Point mutations in a minibinder against a Thiorhodovibrio response regulator

The target is a Thiorhodovibrio response regulator with a CheY-like receiver domain and a winged-helix DNA-binding domain, and the sequence here may cover just one domain.

Target sequence: MHILIVDDDPLAAELSAAILQAAGYQTLVAEQALDALEQLEANPDLDVVVSDMHMPLMNGIEFFAEVRERGYPCRFILLTGDAPEELQTQQPGLDACLLKDFSLEHSLPRLVAELTASRHEA

Starting binder sequence: NQEEEERIVRWYRRAYEVIEKRLYSAERAIKEGKKDEEVERRLERMESFTARLIAELAELIAQGYNSEEIKILLGKFASLLRRIREALKIVRQ

Computed backbone of the complex, before any changes:
Amino acid sequence: MHILIVDDDPLAAELSAAILQAAGYQTLVAEQALDALEQLEANPDLDVVVSDMHMPLMNGIEFFAEVRERGYPCRFILLTGDAPEELQTQQPGLDACLLKDFSLEHSLPRLVAELTASRHEA
Amino acid sequence: NQEEEERIVRWYRRAYEVIEKRLYSAERAIKEGKKDEEVERRLERMESFTARLIAELAELIAQGYNSEEIKILLGKFASLLRRIREALKIVRQ
Repeated sequence: MHILIVDDDPLAAELSAAILQAAGYQTLVAEQALDALEQLEANPDLDVVVSDMHMPLMNGIEFFAEVRERGYPCRFILLTGDAPEELQTQQPGLDACLLKDFSLEHSLPRLVAELTASRHEA
Repeated sequence: NQEEEERIVRWYRRAYEVIEKRLYSAERAIKEGKKDEEVERRLERMESFTARLIAELAELIAQGYNSEEIKILLGKFASLLRRIREALKIVRQ
């Protein structure tokens, strides 16, 4: 199982990847939304996308809409530097929205485990 | 609280490791004579990211997260930033 991390800041992306790798997950990184869409097409075993909100050309919300329009069933987690609860309220189709700070050390692997455990819903 | 401080320490320790690994790779490339625009761009990203992490740590200290571990991390990031800037000086020569 692979997690796709989408962030135009490669150091931030690698930090998110390191957190998930320490929890035992395999990760792929895309530095922009269009590259991420190519990775989703090429890798059908991508079950979870973790995307930054603020990216050039196609932001995290626009990227989420494109992922769903193309019919990808992956879980979608959005990372934001500000107001994740408000963003989640405005975008109820997102699987989750997390604050992009030190709390990710705990919150990100916990949420991924919860979302992938609920796969039995199908 | 103590659990939250442990999470802070773990997060910034991971961030330090990520940056230091990339810096080591860039320093090796420079030593091998690879002083191209791509190496410079990587170093500039490292500089900006490290500076943000220093500012974040300073703010956490101001909020009361001032354990010895956090102060040591701040010092380590300060040293890392100096290394990044030294590498930038070499690349820009």

All structures and changes in binding described here are computed predictions, not measurements.

The first mutant is Val18 to Ile, in the binder's first helix, where the valine touches target Leu11 and Glu14. It is predicted to bind far better and becomes the template. The isoleucine keeps Glu14 and trades Leu11 for Leu15. Its extra carbon probably lets it fit more snugly against the nonpolar face of this target helix.

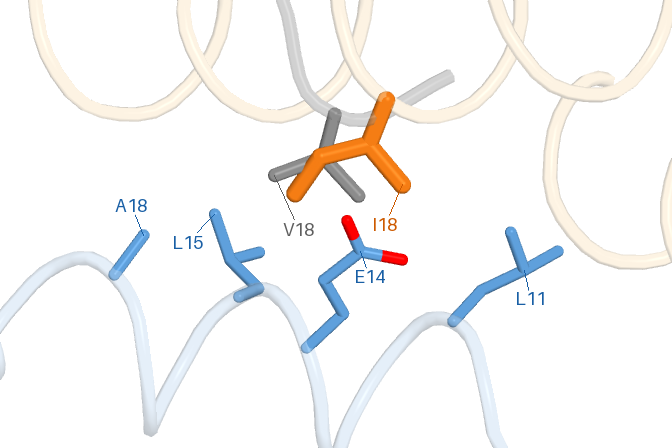
Val18 to Ile near target Leu11, Glu14, Leu15 and Ala18, with the old side chain in gray, the new one in orange and target residues in blue. Dashes in these pictures mark polar contacts in a single prediction; only those that persist from model to model count as bonds in the text.

One turn back along the binder helix comes Arg14 to Leu. The arginine lies across target Leu15 and Ile19 and forms a salt bridge with Glu105. Predicted affinity falls sharply, so Arg14 stays. The leucine touches target Leu15 and Ala18 but reaches neither Ile19 nor Glu105. Binder Arg7 also loses Glu105, while binder Leu60 picks up target Phe102. Arginine likely suits this spot because its stem covers nonpolar surface while its tip pairs with an acid, and leucine can do only the first job.

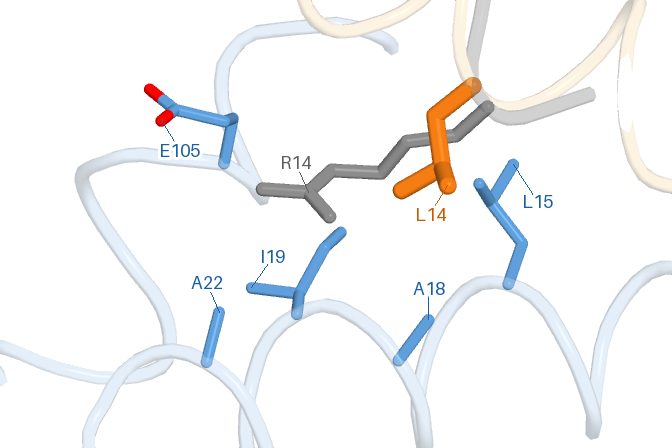
Arg14 to Leu, with target Leu15, Ala18, Ile19, Ala22 and Glu105.

In the binder's second helix, Leu60 to Arg changes a residue that only grazes target Phe102. This mutant is predicted to bind much worse and is dropped. The arginine actually makes fuller contact with Phe102, so the contacts don't explain the loss. One possibility is that a charge is costly in a partly buried position.

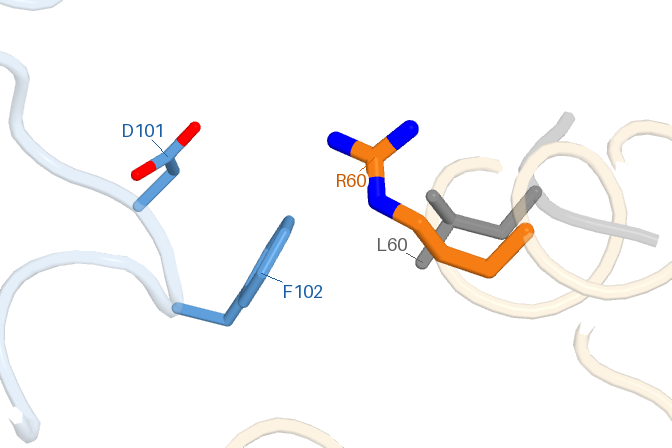
Leu60 to Arg, with target Asp101 and Phe102.

Ile19 to Val shortens a side chain in the binder's first helix that just brushes target Leu11. Predicted affinity increases, and the template now carries Ile18 and Val19. The valine touches Leu11 just as lightly, so no new contact accounts for the gain. The smaller residue may help the binder's own helices settle together.

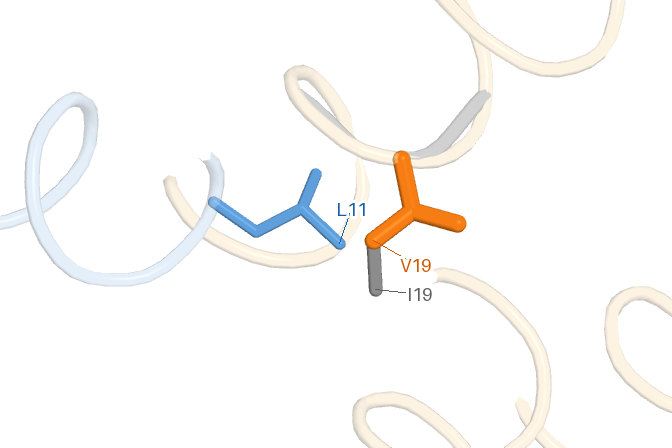
Ile19 to Val, with target Leu11.

Phe49 to Tyr adds a hydroxyl to a ring in the binder's second helix that rests on target Leu11 and Ala12. The result is a large decrease in predicted affinity, and Phe49 is kept. Tyrosine holds Leu11 but loses Ala12. Binder Arg14 also comes away from target Ala18, and binder Ala15 from target Leu15. This suggests that the hydroxyl is hard to accommodate and disturbs the neighboring packing.

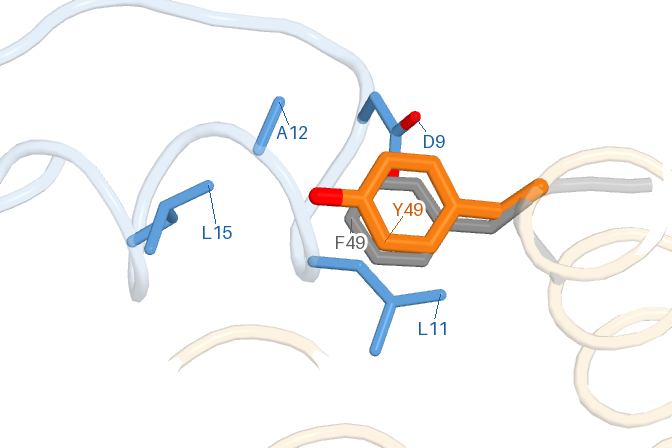
Phe49 to Tyr, with target Asp9, Leu11, Ala12 and Leu15.

Phe49 to Asn replaces the same ring on target Leu11 and Ala12 with a small polar group. The mutant is predicted to bind worse than the template. Asparagine keeps Leu11 and hydrogen bonds to target Asp9, but loses Ala12. Binder Ile18 and Val19 settle against Leu11, while binder Arg22 leaves it and hydrogen bonds to the backbone of target Pro10. The added contacts apparently fail to make up for the missing ring.

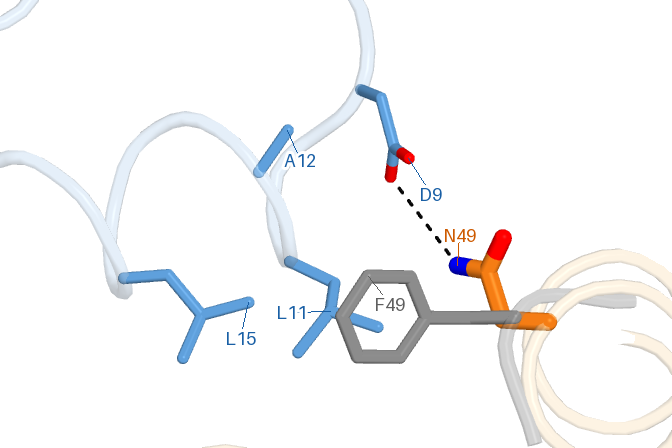
Phe49 to Asn, with target Asp9, Leu11, Ala12 and Leu15.

Back in the binder's first helix, the mutation is Arg22 to Tyr. The arginine lies against target Pro10 and Leu11 and makes a salt bridge with Glu14. Predicted affinity decreases, and the template is unchanged. Tyrosine keeps both nonpolar contacts and hydrogen bonds to Glu14, while binder Ile18 gains target Leu11 and binder Ala15 loses target Leu15. A neutral hydroxyl is probably a weaker partner for the glutamate than a positive charge.

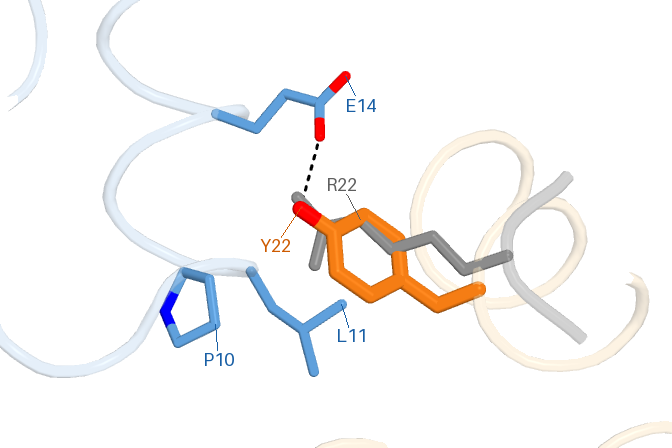
Arg22 to Tyr, with target Pro10, Leu11 and Glu14.

Phe49 to Met puts a flexible nonpolar chain in place of the binder ring that covers target Leu11 and Ala12. Predicted affinity falls a long way, and the mutation is discarded. Methionine touches only Leu11. Being hydrophobic does not seem to be enough here, perhaps because it takes a flat, rigid ring to span both target residues.

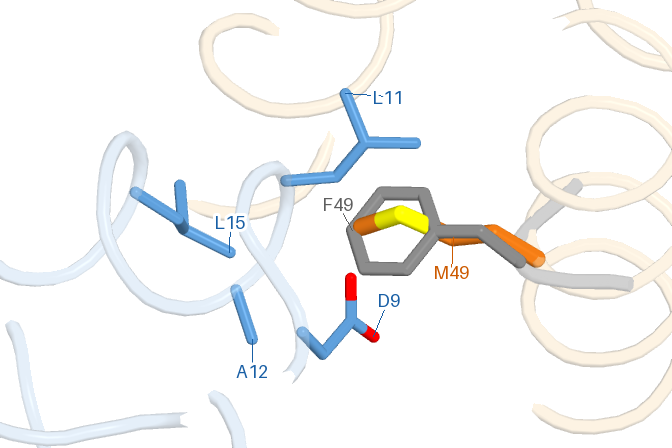
Phe49 to Met, with target Asp9, Leu11, Ala12 and Leu15.

Ala15 to Leu enlarges a residue in the binder's first helix whose methyl group sits against target Leu15. This one is predicted to bind far worse, so the alanine stays. The modelled complex is too uncertain for its contacts to be read. A reasonable guess is that the helices approach too closely here to admit a leucine.

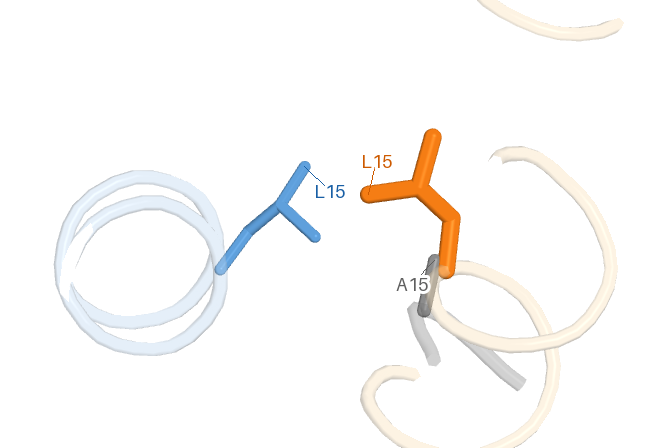
Ala15 to Leu, with target Leu15.

Nearer the binder's N-terminus, Ile8 to Val trims a side chain that touches target Phe102. Predicted affinity is essentially unchanged, and the template keeps Ile8. Valine still reaches Phe102, which suggests that the extra carbon of isoleucine contributes little.

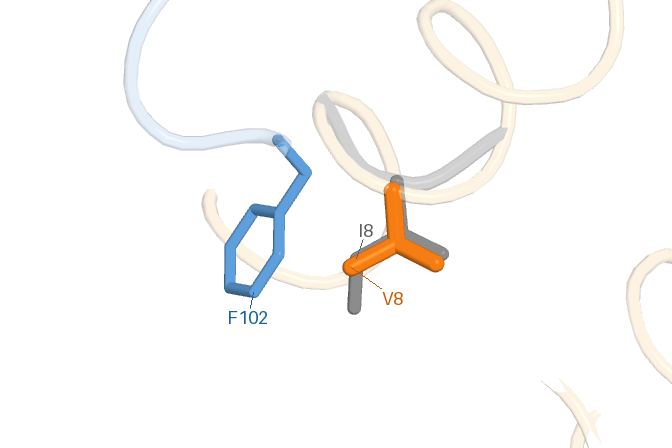
Ile8 to Val, with target Phe102.

With Arg22 to Phe, a plain aromatic ring replaces the binder arginine that touches target Pro10 and Leu11 and pairs with Glu14. There is a steep fall in predicted affinity, and Arg22 remains. The ring keeps Pro10 and Leu11, and binder Ile18 gains Leu11, but position 22 no longer bonds to Glu14. The series suggests that this glutamate sets the preference, with a salt bridge ahead of a hydrogen bond and no polar partner well behind.

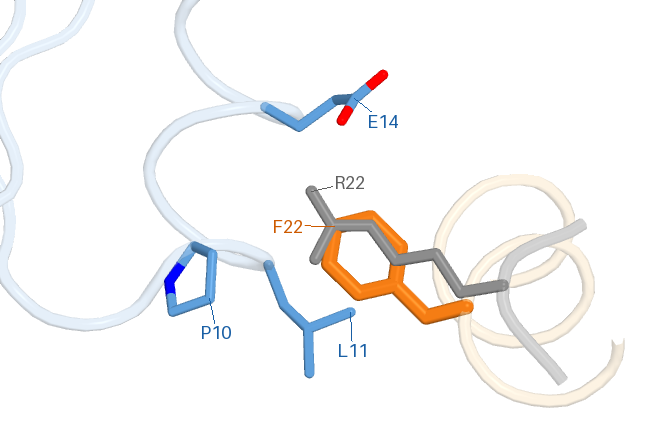
Arg22 to Phe, with target Pro10, Leu11 and Glu14.

Arg10 to Gly removes a side chain from the binder's first helix that, in the template, leans on target Glu105. The mutant is predicted to bind worse and is set aside. Glycine hardly reaches Glu105, and binder Arg7 loses its contact with that residue too. The likely cost is lost packing, possibly along with glycine's tendency to loosen a helix.

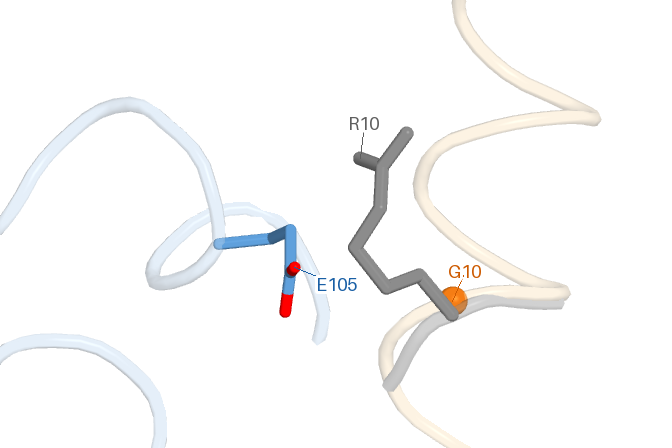
Arg10 to Gly, with target Glu105.

Arg7 to Asp reverses the charge of a binder residue that touches target Glu105 and His106. Predicted affinity rises, and Asp7 joins Ile18 and Val19 in the template. The aspartate stays in contact with Glu105 and forms a hydrogen bond to His106. That bond is a plausible source of the gain, and it appears to outweigh any penalty for placing an acid near a glutamate.

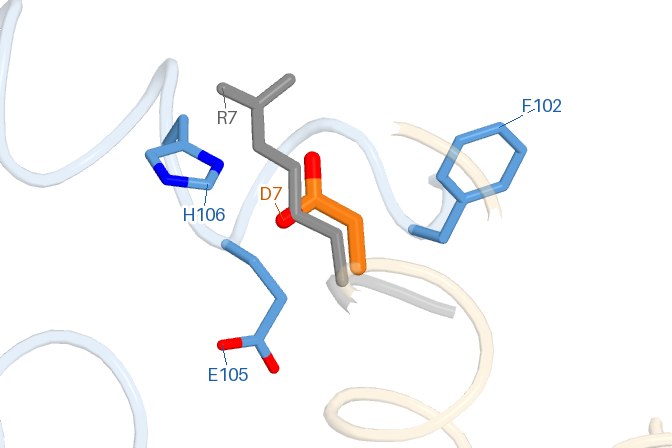
Arg7 to Asp, with target Phe102, Glu105 and His106.

On this template, Phe49 to Ala cuts the binder's ring on target Leu11 and Ala12 down to a methyl group. Predicted affinity decreases, so phenylalanine is retained. Alanine loses Ala12 and only skims Leu11. As with asparagine, binder Ile18 gains Leu11, and binder Arg22 leaves it for a hydrogen bond to the backbone of target Pro10. This shared rearrangement may be why the two small residues cost less than tyrosine or methionine did, though all four give up Ala12.

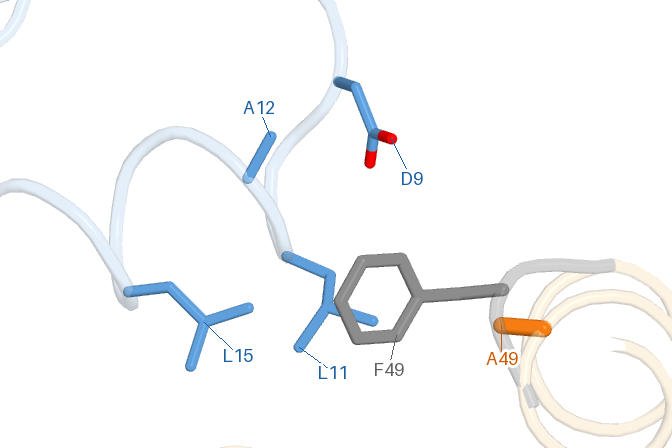
Phe49 to Ala, with target Asp9, Leu11, Ala12 and Leu15.

Arg10 to Met swaps the binder arginine lying against target Glu105 for a long, uncharged side chain. It is predicted to bind about as well as the template, which keeps Arg10. Methionine preserves the Glu105 contact. Taken with the glycine result, this suggests that the position needs a helix-friendly side chain with some reach, but not necessarily a charge.

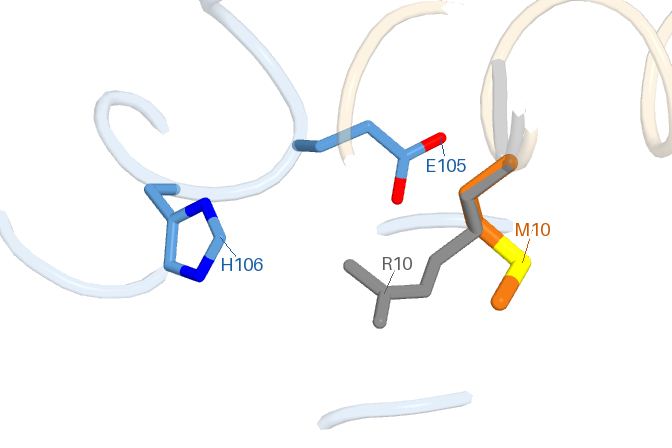
Arg10 to Met, with target Glu105 and His106.

Ile8 to Val comes up again, now with Asp7 next to it in the binder and the isoleucine still touching target Phe102. Predicted affinity holds steady, and Ile8 stays. Valine again keeps the contact, so either branched side chain seems adequate in both backgrounds.

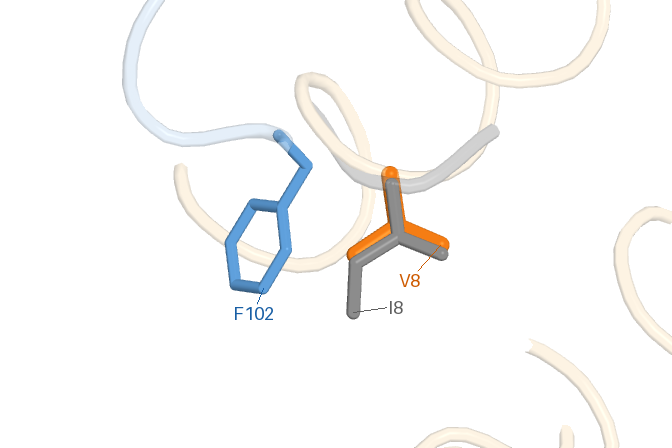
Ile8 to Val in the Asp7 template, with target Phe102.

Ala15 to Phe places an aromatic ring where the binder's methyl group meets target Leu15. The mutant is predicted to bind much worse and is not carried forward. The ring touches Leu15 but finds no additional partner, and binder Asp7 loses contact with target Glu105. Since leucine was also very costly here, the likely explanation is that bulk wedges the binder helix out of position.

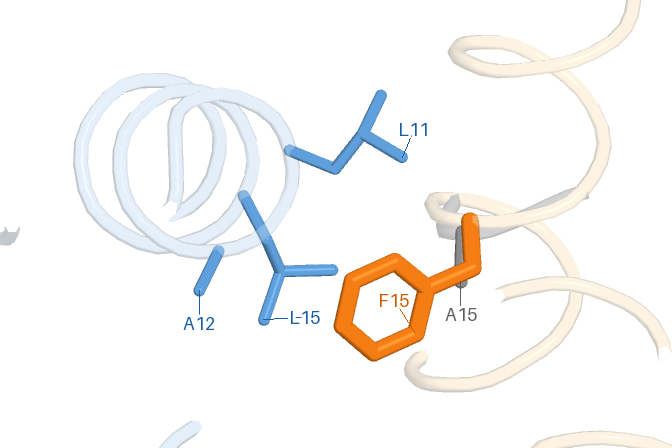
Ala15 to Phe, with target Leu11, Ala12 and Leu15.

Glu4 to Lys reverses a charge near the start of the binder's first helix, where the glutamate touches target Phe102. Predicted affinity stays about the same, and the template keeps Glu4. Lysine makes the same contact, probably through its carbon stem, so the sign of the charge seems to matter little.

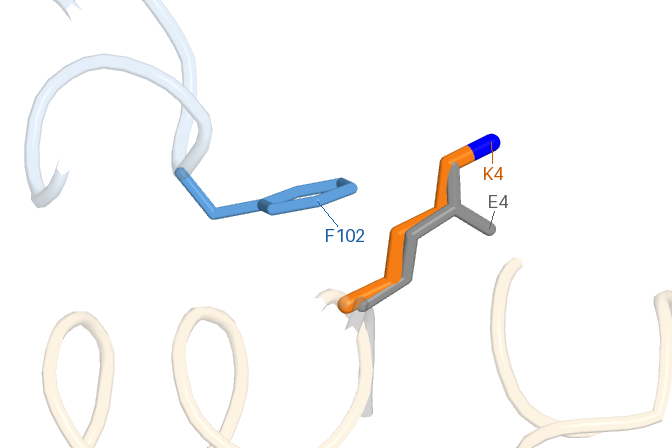
Glu4 to Lys, with target Phe102.

The best design overall carries Arg7 to Asp, Val18 to Ile and Ile19 to Val. It is predicted to bind far better than the starting binder, and its interface is modelled with confidence.

Final binder sequence: NQEEEEDIVRWYRRAYEIVEKRLYSAERAIKEGKKDEEVERRLERMESFTARLIAELAELIAQGYNSEEIKILLGKFASLLRRIREALKIVRQ

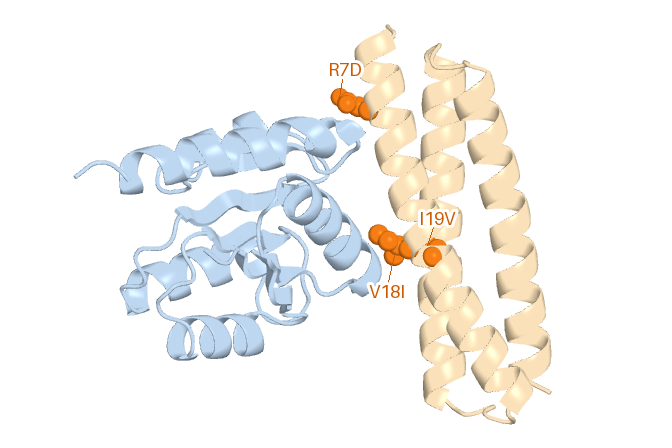
The whole final complex, with the target in pale blue, the binder in pale orange and the side chains that differ from the start as orange spheres.

Against this target, the predictions favor close nonpolar packing over its Leu11, Ala12, Leu15 and Ile19. On the binder, that means isoleucine at 18, a side chain as small as alanine at 15, and phenylalanine at 49. Valine is preferred to isoleucine at 19, for reasons the contacts don't reveal. Binder Trp11 spans target Leu15, Ile19, Asp101, Phe102, Leu104 and Glu105, and hydrogen bonds to Glu105 through its backbone. It looks central, although no mutant tests it.

Around that patch, the predictions favor matched polar partners: binder Arg14 for target Glu105, binder Arg22 for target Glu14, and binder Asp7 for target His106. The final model also has binder Arg45 against target Pro10 and binder Arg52 paired with target Asp9, both untested. There is more freedom at binder positions 4, 8 and 10, which accept lysine, valine and methionine respectively with little change in predicted affinity.

The changes the predictions argue against are bulk at binder position 15, giving up the salt bridges at 14 or 22, glycine at 10, arginine at 60, and replacing Phe49, even with something as similar as tyrosine.